Designing a minibinder against a bacterial addiction module antitoxin

A tryptophan on a strand near the N-terminus marks one end of the site on this bacterial addiction module antitoxin. Beside it run two helices that mix acidic and hydrophobic side chains.

Target sequence: MKLIWKSLALADRERIMDYIAEDKPQAAIDLDESFEHTADQFLLNPRMYKPGRVKKTREAVVHPNYIMVYAIEGDTISILRVLHSAQAWP

Starting binder, 90 residues: MSEASRQRIDRIVDAARRLVLRFAQGRPHEERRPALAALREVRDGLLRAGDDPSPRRVLDLIEARLAPRMSRRELRRMMRELRRRFGGER

The predicted pose of the binder on its target:
């Protein structure tokens, strides 16, 4: 299996980092490393996380306030979004 | 190490991580992992050493540790931007 971050998911990461790193660059780095670690878990066990609110997606809670939305299509895992849990989704 | 120096290290590493992610857009997750791991090791090593490194020294260490992990063209572009933002002489 291989894993790809979609452009919107990367933009989501950058926006989250913008909000946090302005005052707390260490916290921004730590959170973003948690997104990377969770992505590694998708490769190890792609179906471990619950089915998502959107058909054919799954959601992983990362840190209490963030979720990662991903999909499995064939041998590819695609990370679609990284969202604060209070954000509207879909 | 001073609070200002800690924040400076974290701001530089945060900026470097964002550039790595920007250059990794559209690439498999595994291709950028070594670069992000190298940045974590740089940050952890500098914080553990506890001295107050100059911005130039932090940037030189980042460049050295990323050199085997990124294309030469991408690293040159990244380091030019980081030096513009954080580098002075020295």
């Amino acid at each position: 299996m291989k894993l790809i971050w979609k452009s919107l998911a990367l933009a989501d990461r950058e926006r989250i980092m913008d909000y946090i790193a302005e005052d707390k660059p260490q916290a921004a780095i730590d959170l973003d490393e948690s997104f990377e670690h969770t992505a590694d878990q998708f490769l190890l066990n792609p179906r471990m996380y619950k089915p998502g609110r959107v058909k054919k997606t799954r959601e992983a809670v990362v840190h209490p306030n963030y979720i990662m939305v991903y999909a499995i299509e064939g041998d590819t895992i695609s990370i679609l979004r990284v969202l604060h849990s209070a954000q509207a989704w879909p | 190490m001073s609070e200002a120096s800690r924040q400076r290290i974290d701001r530089i590493v945060d900026a470097a991580r964002r550039l790595v992610l920007r250059f990794a857009q559209g690439r498999p997750h595994e291709e950028r992992r070594p670069a992000l791991a190298a940045l974590r090791e740089v940050r952890d090593g500098l914080l553990r050493a506890g001295d107050d490194p100059s911005p130039r020294r932090v940037l030189d260490l980042i460049e050295a540790r990323l050199a085997p992990r990124m294309s030469r063209r991408e690293l040159r572009r990244m380091m030019r931007e980081l030096r513009r933002r954080f580098g002075g002489e020295r």

Every structure and every judgement about binding here comes from computation, not measurement. The binder meets the target with its first two helices and the loop between them. Each candidate is built on, and compared with, the best design so far, called the working design.

R32A, in binder helix 2, is predicted to make the binder far less potent than the starting design. The arginine rests on target W5 and forms a salt bridge with target E36, although it also lies near the positive target R13. With alanine, the binder cannot be placed reliably. Bulk and charge disappear together, so either loss could be responsible.

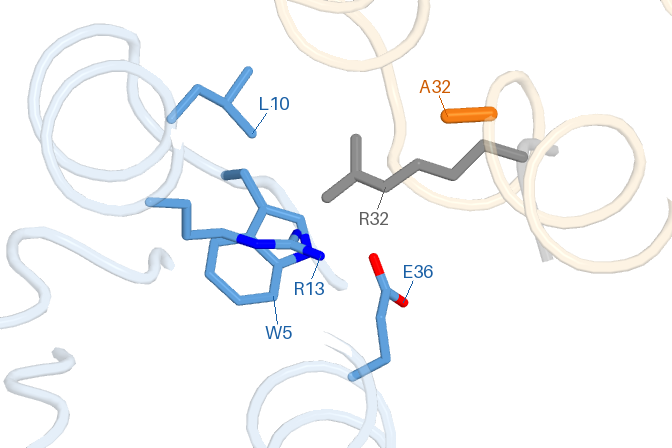
R32A with target W5, L10, R13 and E36, showing the old side chain in gray, the new one in orange and target residues in blue. Dashes in these pictures mark polar contacts in a single prediction; only those that persist from model to model count as bonds in the text.

L21F, in helix 1, seems to hurt predicted binding badly. The leucine lies against target R13, whereas the phenylalanine variant has no dependable bound arrangement. Both side chains are hydrophobic, which suggests that the larger, rigid ring does not fit the space.

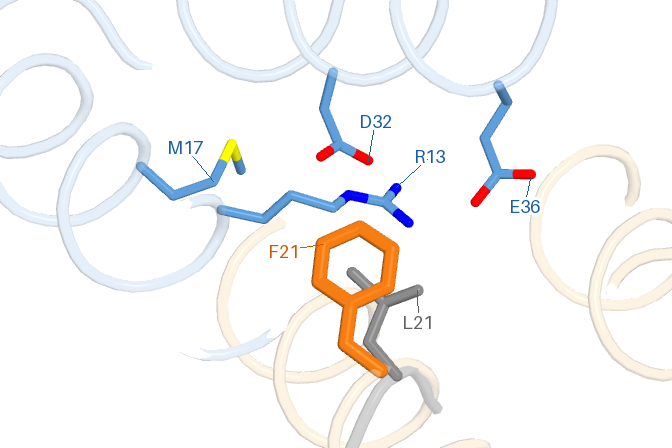
L21F with target R13, M17, D32 and E36.

Versus the working design, the R17K variant is expected to be a much weaker binder. From helix 1, the arginine contacts target I29 and forms salt bridges with target D32 and E33. Lysine keeps the charge, yet the complex becomes uncertain. Arginine's longer reach and broad guanidinium group may be needed to engage both carboxylates.

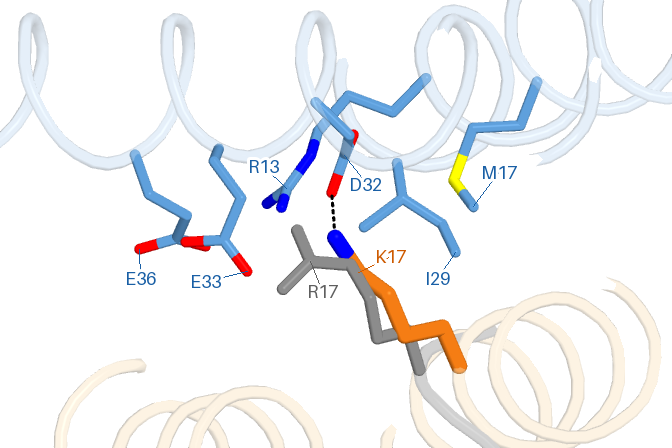
R17K with target R13, M17, I29, D32, E33 and E36.

Modelled with the target, the R32V variant is seemingly a weaker binder. No trustworthy placement emerges to show what replaces the arginine's contacts with target W5 and E36. The setback is smaller than with alanine, hinting that hydrophobic bulk is useful here but that valine is too short.

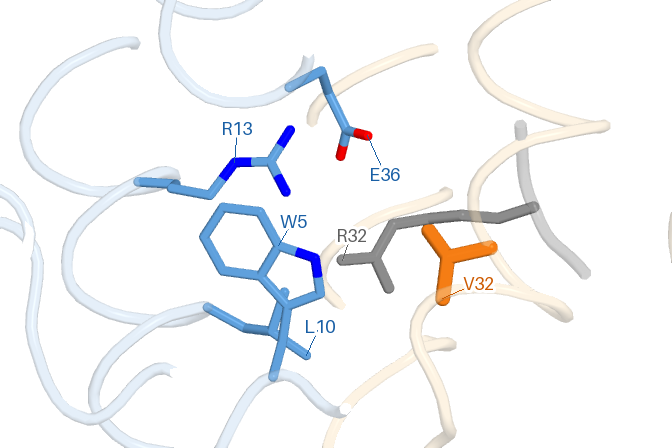
R32V beside target W5, L10, R13 and E36.

R33N may leave the binder far less potent, according to the prediction. This helix 2 arginine lies against target D40 and pairs with its charge. Asparagine is shorter and neutral, and the variant has no convincing position on the target, plausibly because that salt bridge is gone.

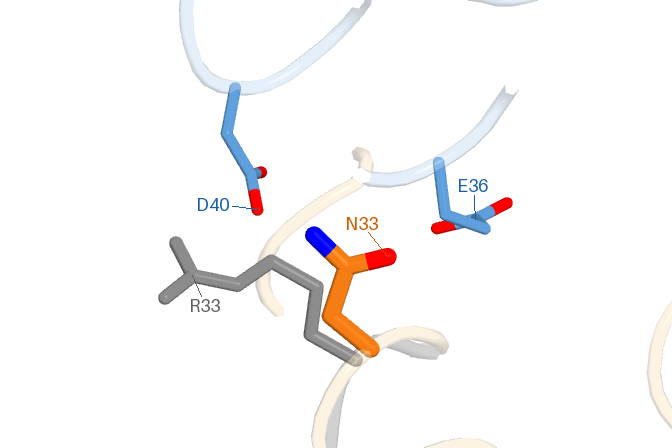
R33N laid onto the earlier design's pose, with target E36 and D40.

Q25E, in the binder's loop, seems not to matter for predicted binding. Glutamate sits against target S7 and L10 just as glutamine does, so this contact appears indifferent to the added charge. The working design keeps its glutamine.

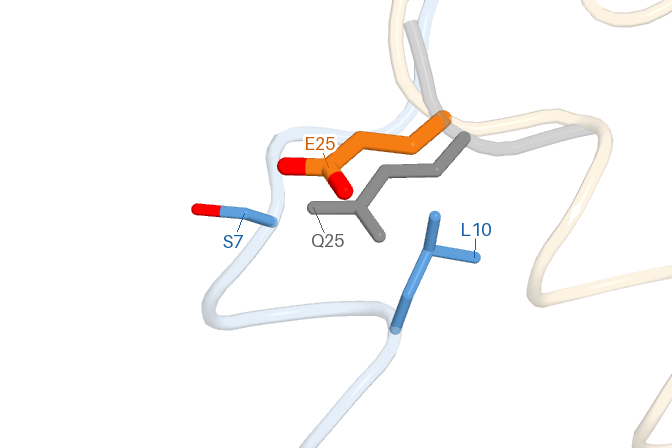
Q25E with target S7 and L10.

Against the working design, the R40A variant is predicted to be the weaker binder. The arginine reaches from helix 2 to target E33, which alanine only grazes. Removing a long, positive side chain next to an acid probably costs both packing and electrostatic attraction.

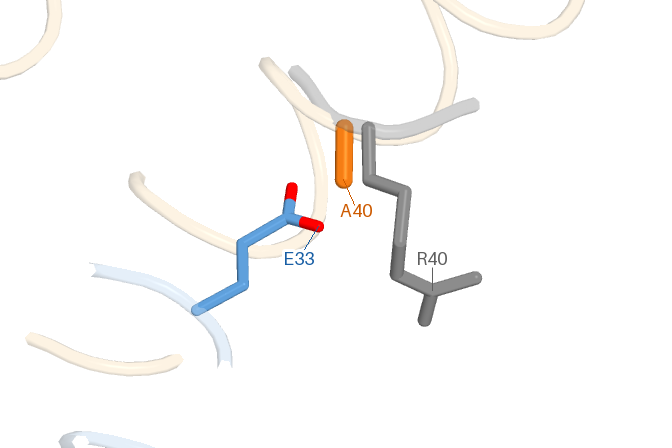
R40A with target E33.

The R6Y variant, modelled in the complex, appears to bind more weakly. The arginine, early in helix 1, makes only glancing contact with target Q26, yet with tyrosine the binder's placement is unreliable. So marginal a contact does not explain the result.

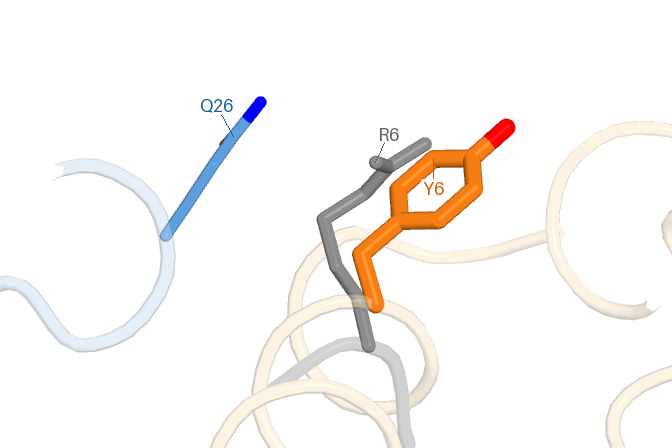
R6Y with target Q26.

H29R is expected to render the binder far less potent. At the start of helix 2, the histidine packs against target L3 and W5 and hydrogen bonds to target W5 and D40, while its backbone pairs with that of target L3. The arginine variant gives no credible complex. A long, flexible side chain presumably cannot reproduce the geometry of the compact ring.

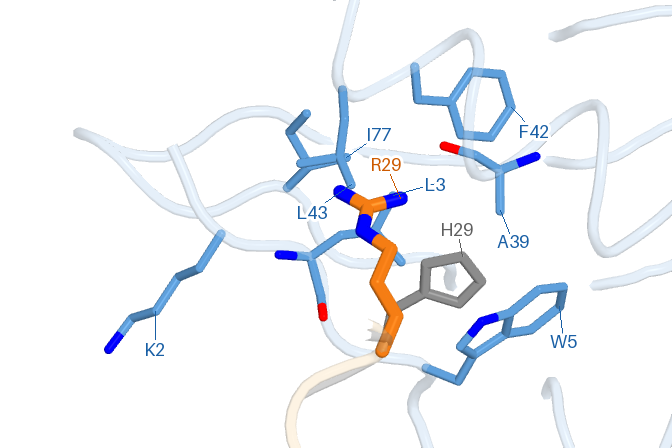
H29R laid onto the earlier design's pose, with target residues including L3, W5, A39 and L43.

R32L seems to help binding in the prediction, and this candidate becomes the working design. Leucine gives up the salt bridge to target E36 and only brushes target W5, L10, R13 and E36. Elsewhere, binder D14 gains contact with target A21, and binder R17 and L21 with target M17. Binder R18 loses its hydrogen bond to the target M17 backbone, and binder R43 its salt bridge to target D30. Leucine may relieve repulsion from target R13 while filling space that alanine and valine cannot.

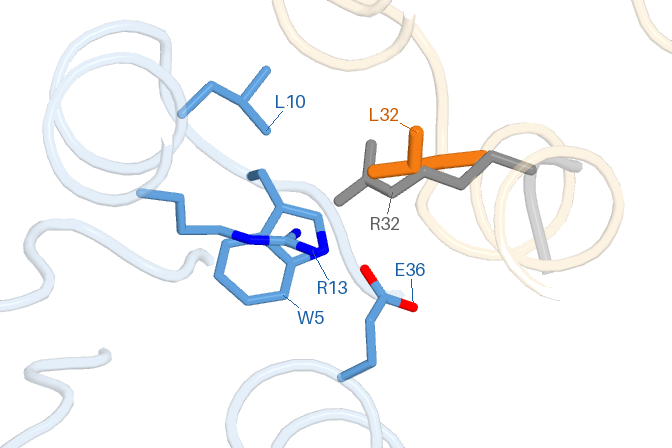
R32L among target W5, L10, R13 and E36.

Versus this new working design, the D14L variant is computed to be the stronger binder, and the mutation is carried forward. The helix 1 aspartate lies against target A21 and I29, nonpolar residues that offer its charge no partner. Leucine keeps those contacts and adds target M17 and A28, while binder R18 gains a salt bridge with target E14 and binder R17 leaves target I29. The likely benefit is a hydrophobic side chain covering a hydrophobic patch.

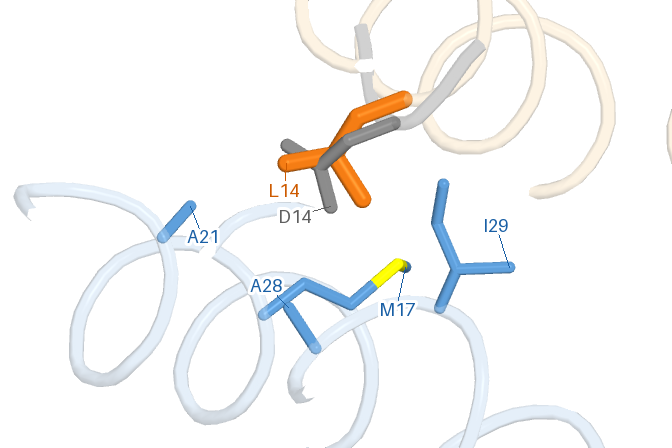
D14L with target M17, A21, A28 and I29.

H29R, now modelled on the design carrying D14L/R32L, again looks to bind far more weakly. This time its contacts can be read. Arginine still touches target L3, forms salt bridges with target E36 and D40, and hydrogen bonds to the target E36 backbone. However, the backbone pairing with target L3 and the hydrogen bond to target W5 vanish, as does the bridge from binder R18 to target E14. New charge pairs apparently cannot replace a precise fit against the strand.

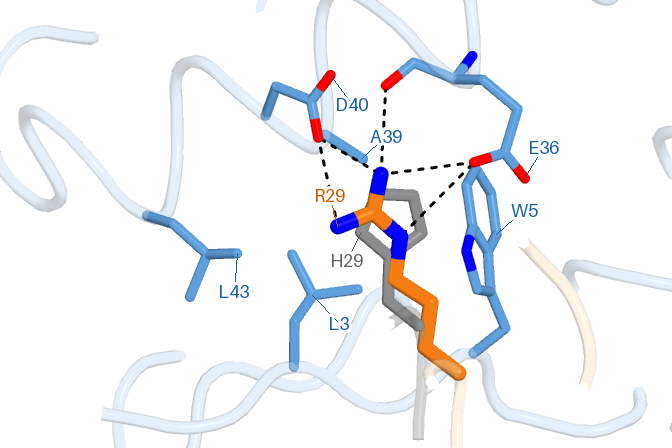
H29R with target L3, W5, E36, A39, D40 and L43.

R27A, in the loop, is predicted to make the binder more potent, and it joins the working design. The arginine merely skims target I4. With alanine, this position forms a backbone hydrogen bond to the backbone of target W5, and binder L14 also gains contact with target P25. Because the new bond uses only main-chain atoms, the smaller side chain probably acts indirectly, by letting the loop settle against the strand.

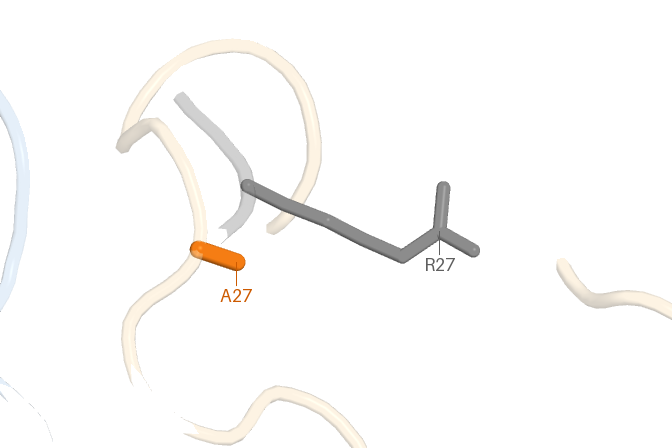
R27A, with no target residue close enough to be drawn.

G26A seems to hurt modelled binding severely. The loop glycine lightly touches target W5, K6, S7 and L10. Alanine holds no consistent contact, and the binder sits differently on the target. There may be no room for a methyl group, or the loop may need backbone angles that only glycine adopts easily.

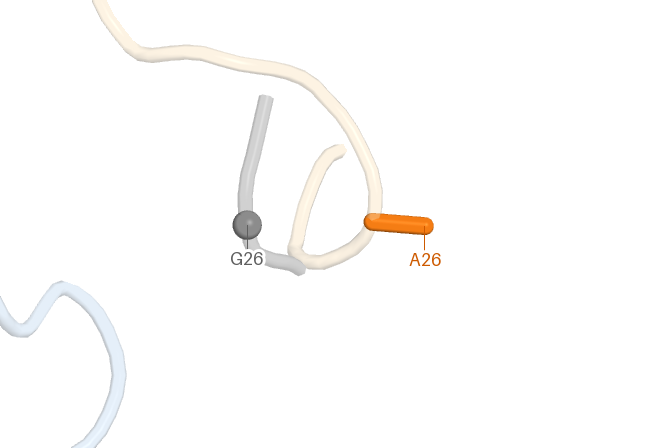
G26A with the old binder laid onto the new pose and no target residue near enough to be drawn.

Compared with the working design, the L32K variant is expected to be much the weaker binder. The leucine by now rests on target W5, whereas lysine finds no lasting partner. Binder L14 also loses target A21 and P25, and binder R17 loses target M17. A positive charge near target R13 is a plausible cause, especially as lysine makes neither the tryptophan contact nor the salt bridge that may have compensated in the original arginine.

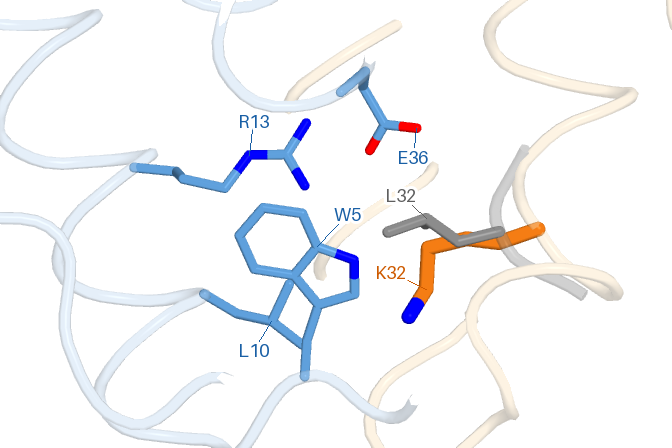
L32K with target W5, L10, R13 and E36.

Modelled in the complex, the V13L variant is seemingly no different as a binder. The helix 1 valine packs against target I29, and leucine, though larger, touches it only lightly. The extra carbon appears to add nothing, and valine stays.

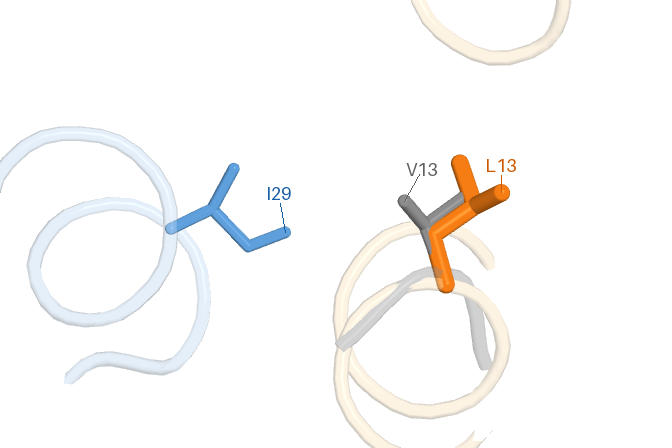
V13L with target I29.

The best design overall carries D14L/R27A/R32L and is predicted to bind far better than the start, with a confidently modelled interface.

Final sequence: MSEASRQRIDRIVLAARRLVLRFAQGAPHEELRPALAALREVRDGLLRAGDDPSPRRVLDLIEARLAPRMSRRELRRMMRELRRRFGGER

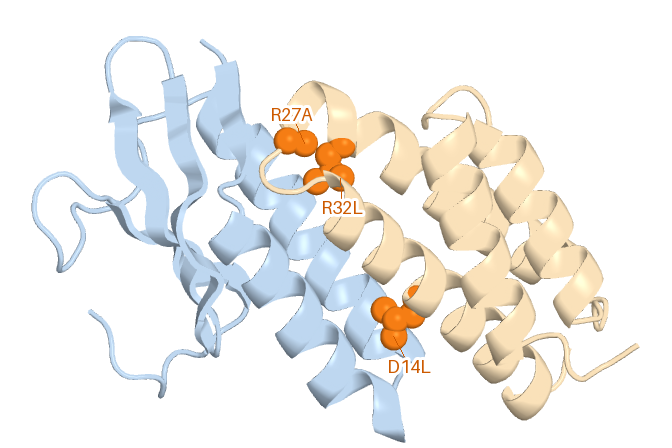
The whole final complex, with the target in pale blue, the binder in pale orange and the side chains changed by D14L/R27A/R32L as orange spheres.

The predictions favor hydrophobic side chains of the right size at the target's nonpolar patches. Binder L14 covers target M17, A21, P25, A28 and I29, binder L21 lies on target R13 and M17, and binder L32 meets target W5. Along the target's strand they favor close backbone pairing, with glycine at binder position 26, alanine at 27 bonding to target W5, and histidine at 29 bonding to target L3, W5 and D40.

Around these contacts they favor arginines facing the target's acids: binder R17 with target D32 and E33, binder R33 with target D40, and binder R40 with target E33. Binder R18, R22 and R43 form further salt bridges, though no candidate tests them. Binder positions 13 and 25 tolerate the similar side chains tried. The choices predicted to weaken the binder are tyrosine at 6, aspartate at 14, lysine at 17, phenylalanine at 21, alanine at 26, arginine at 27 or 29, a short or positive side chain at 32, and a short, neutral one at 33 or 40.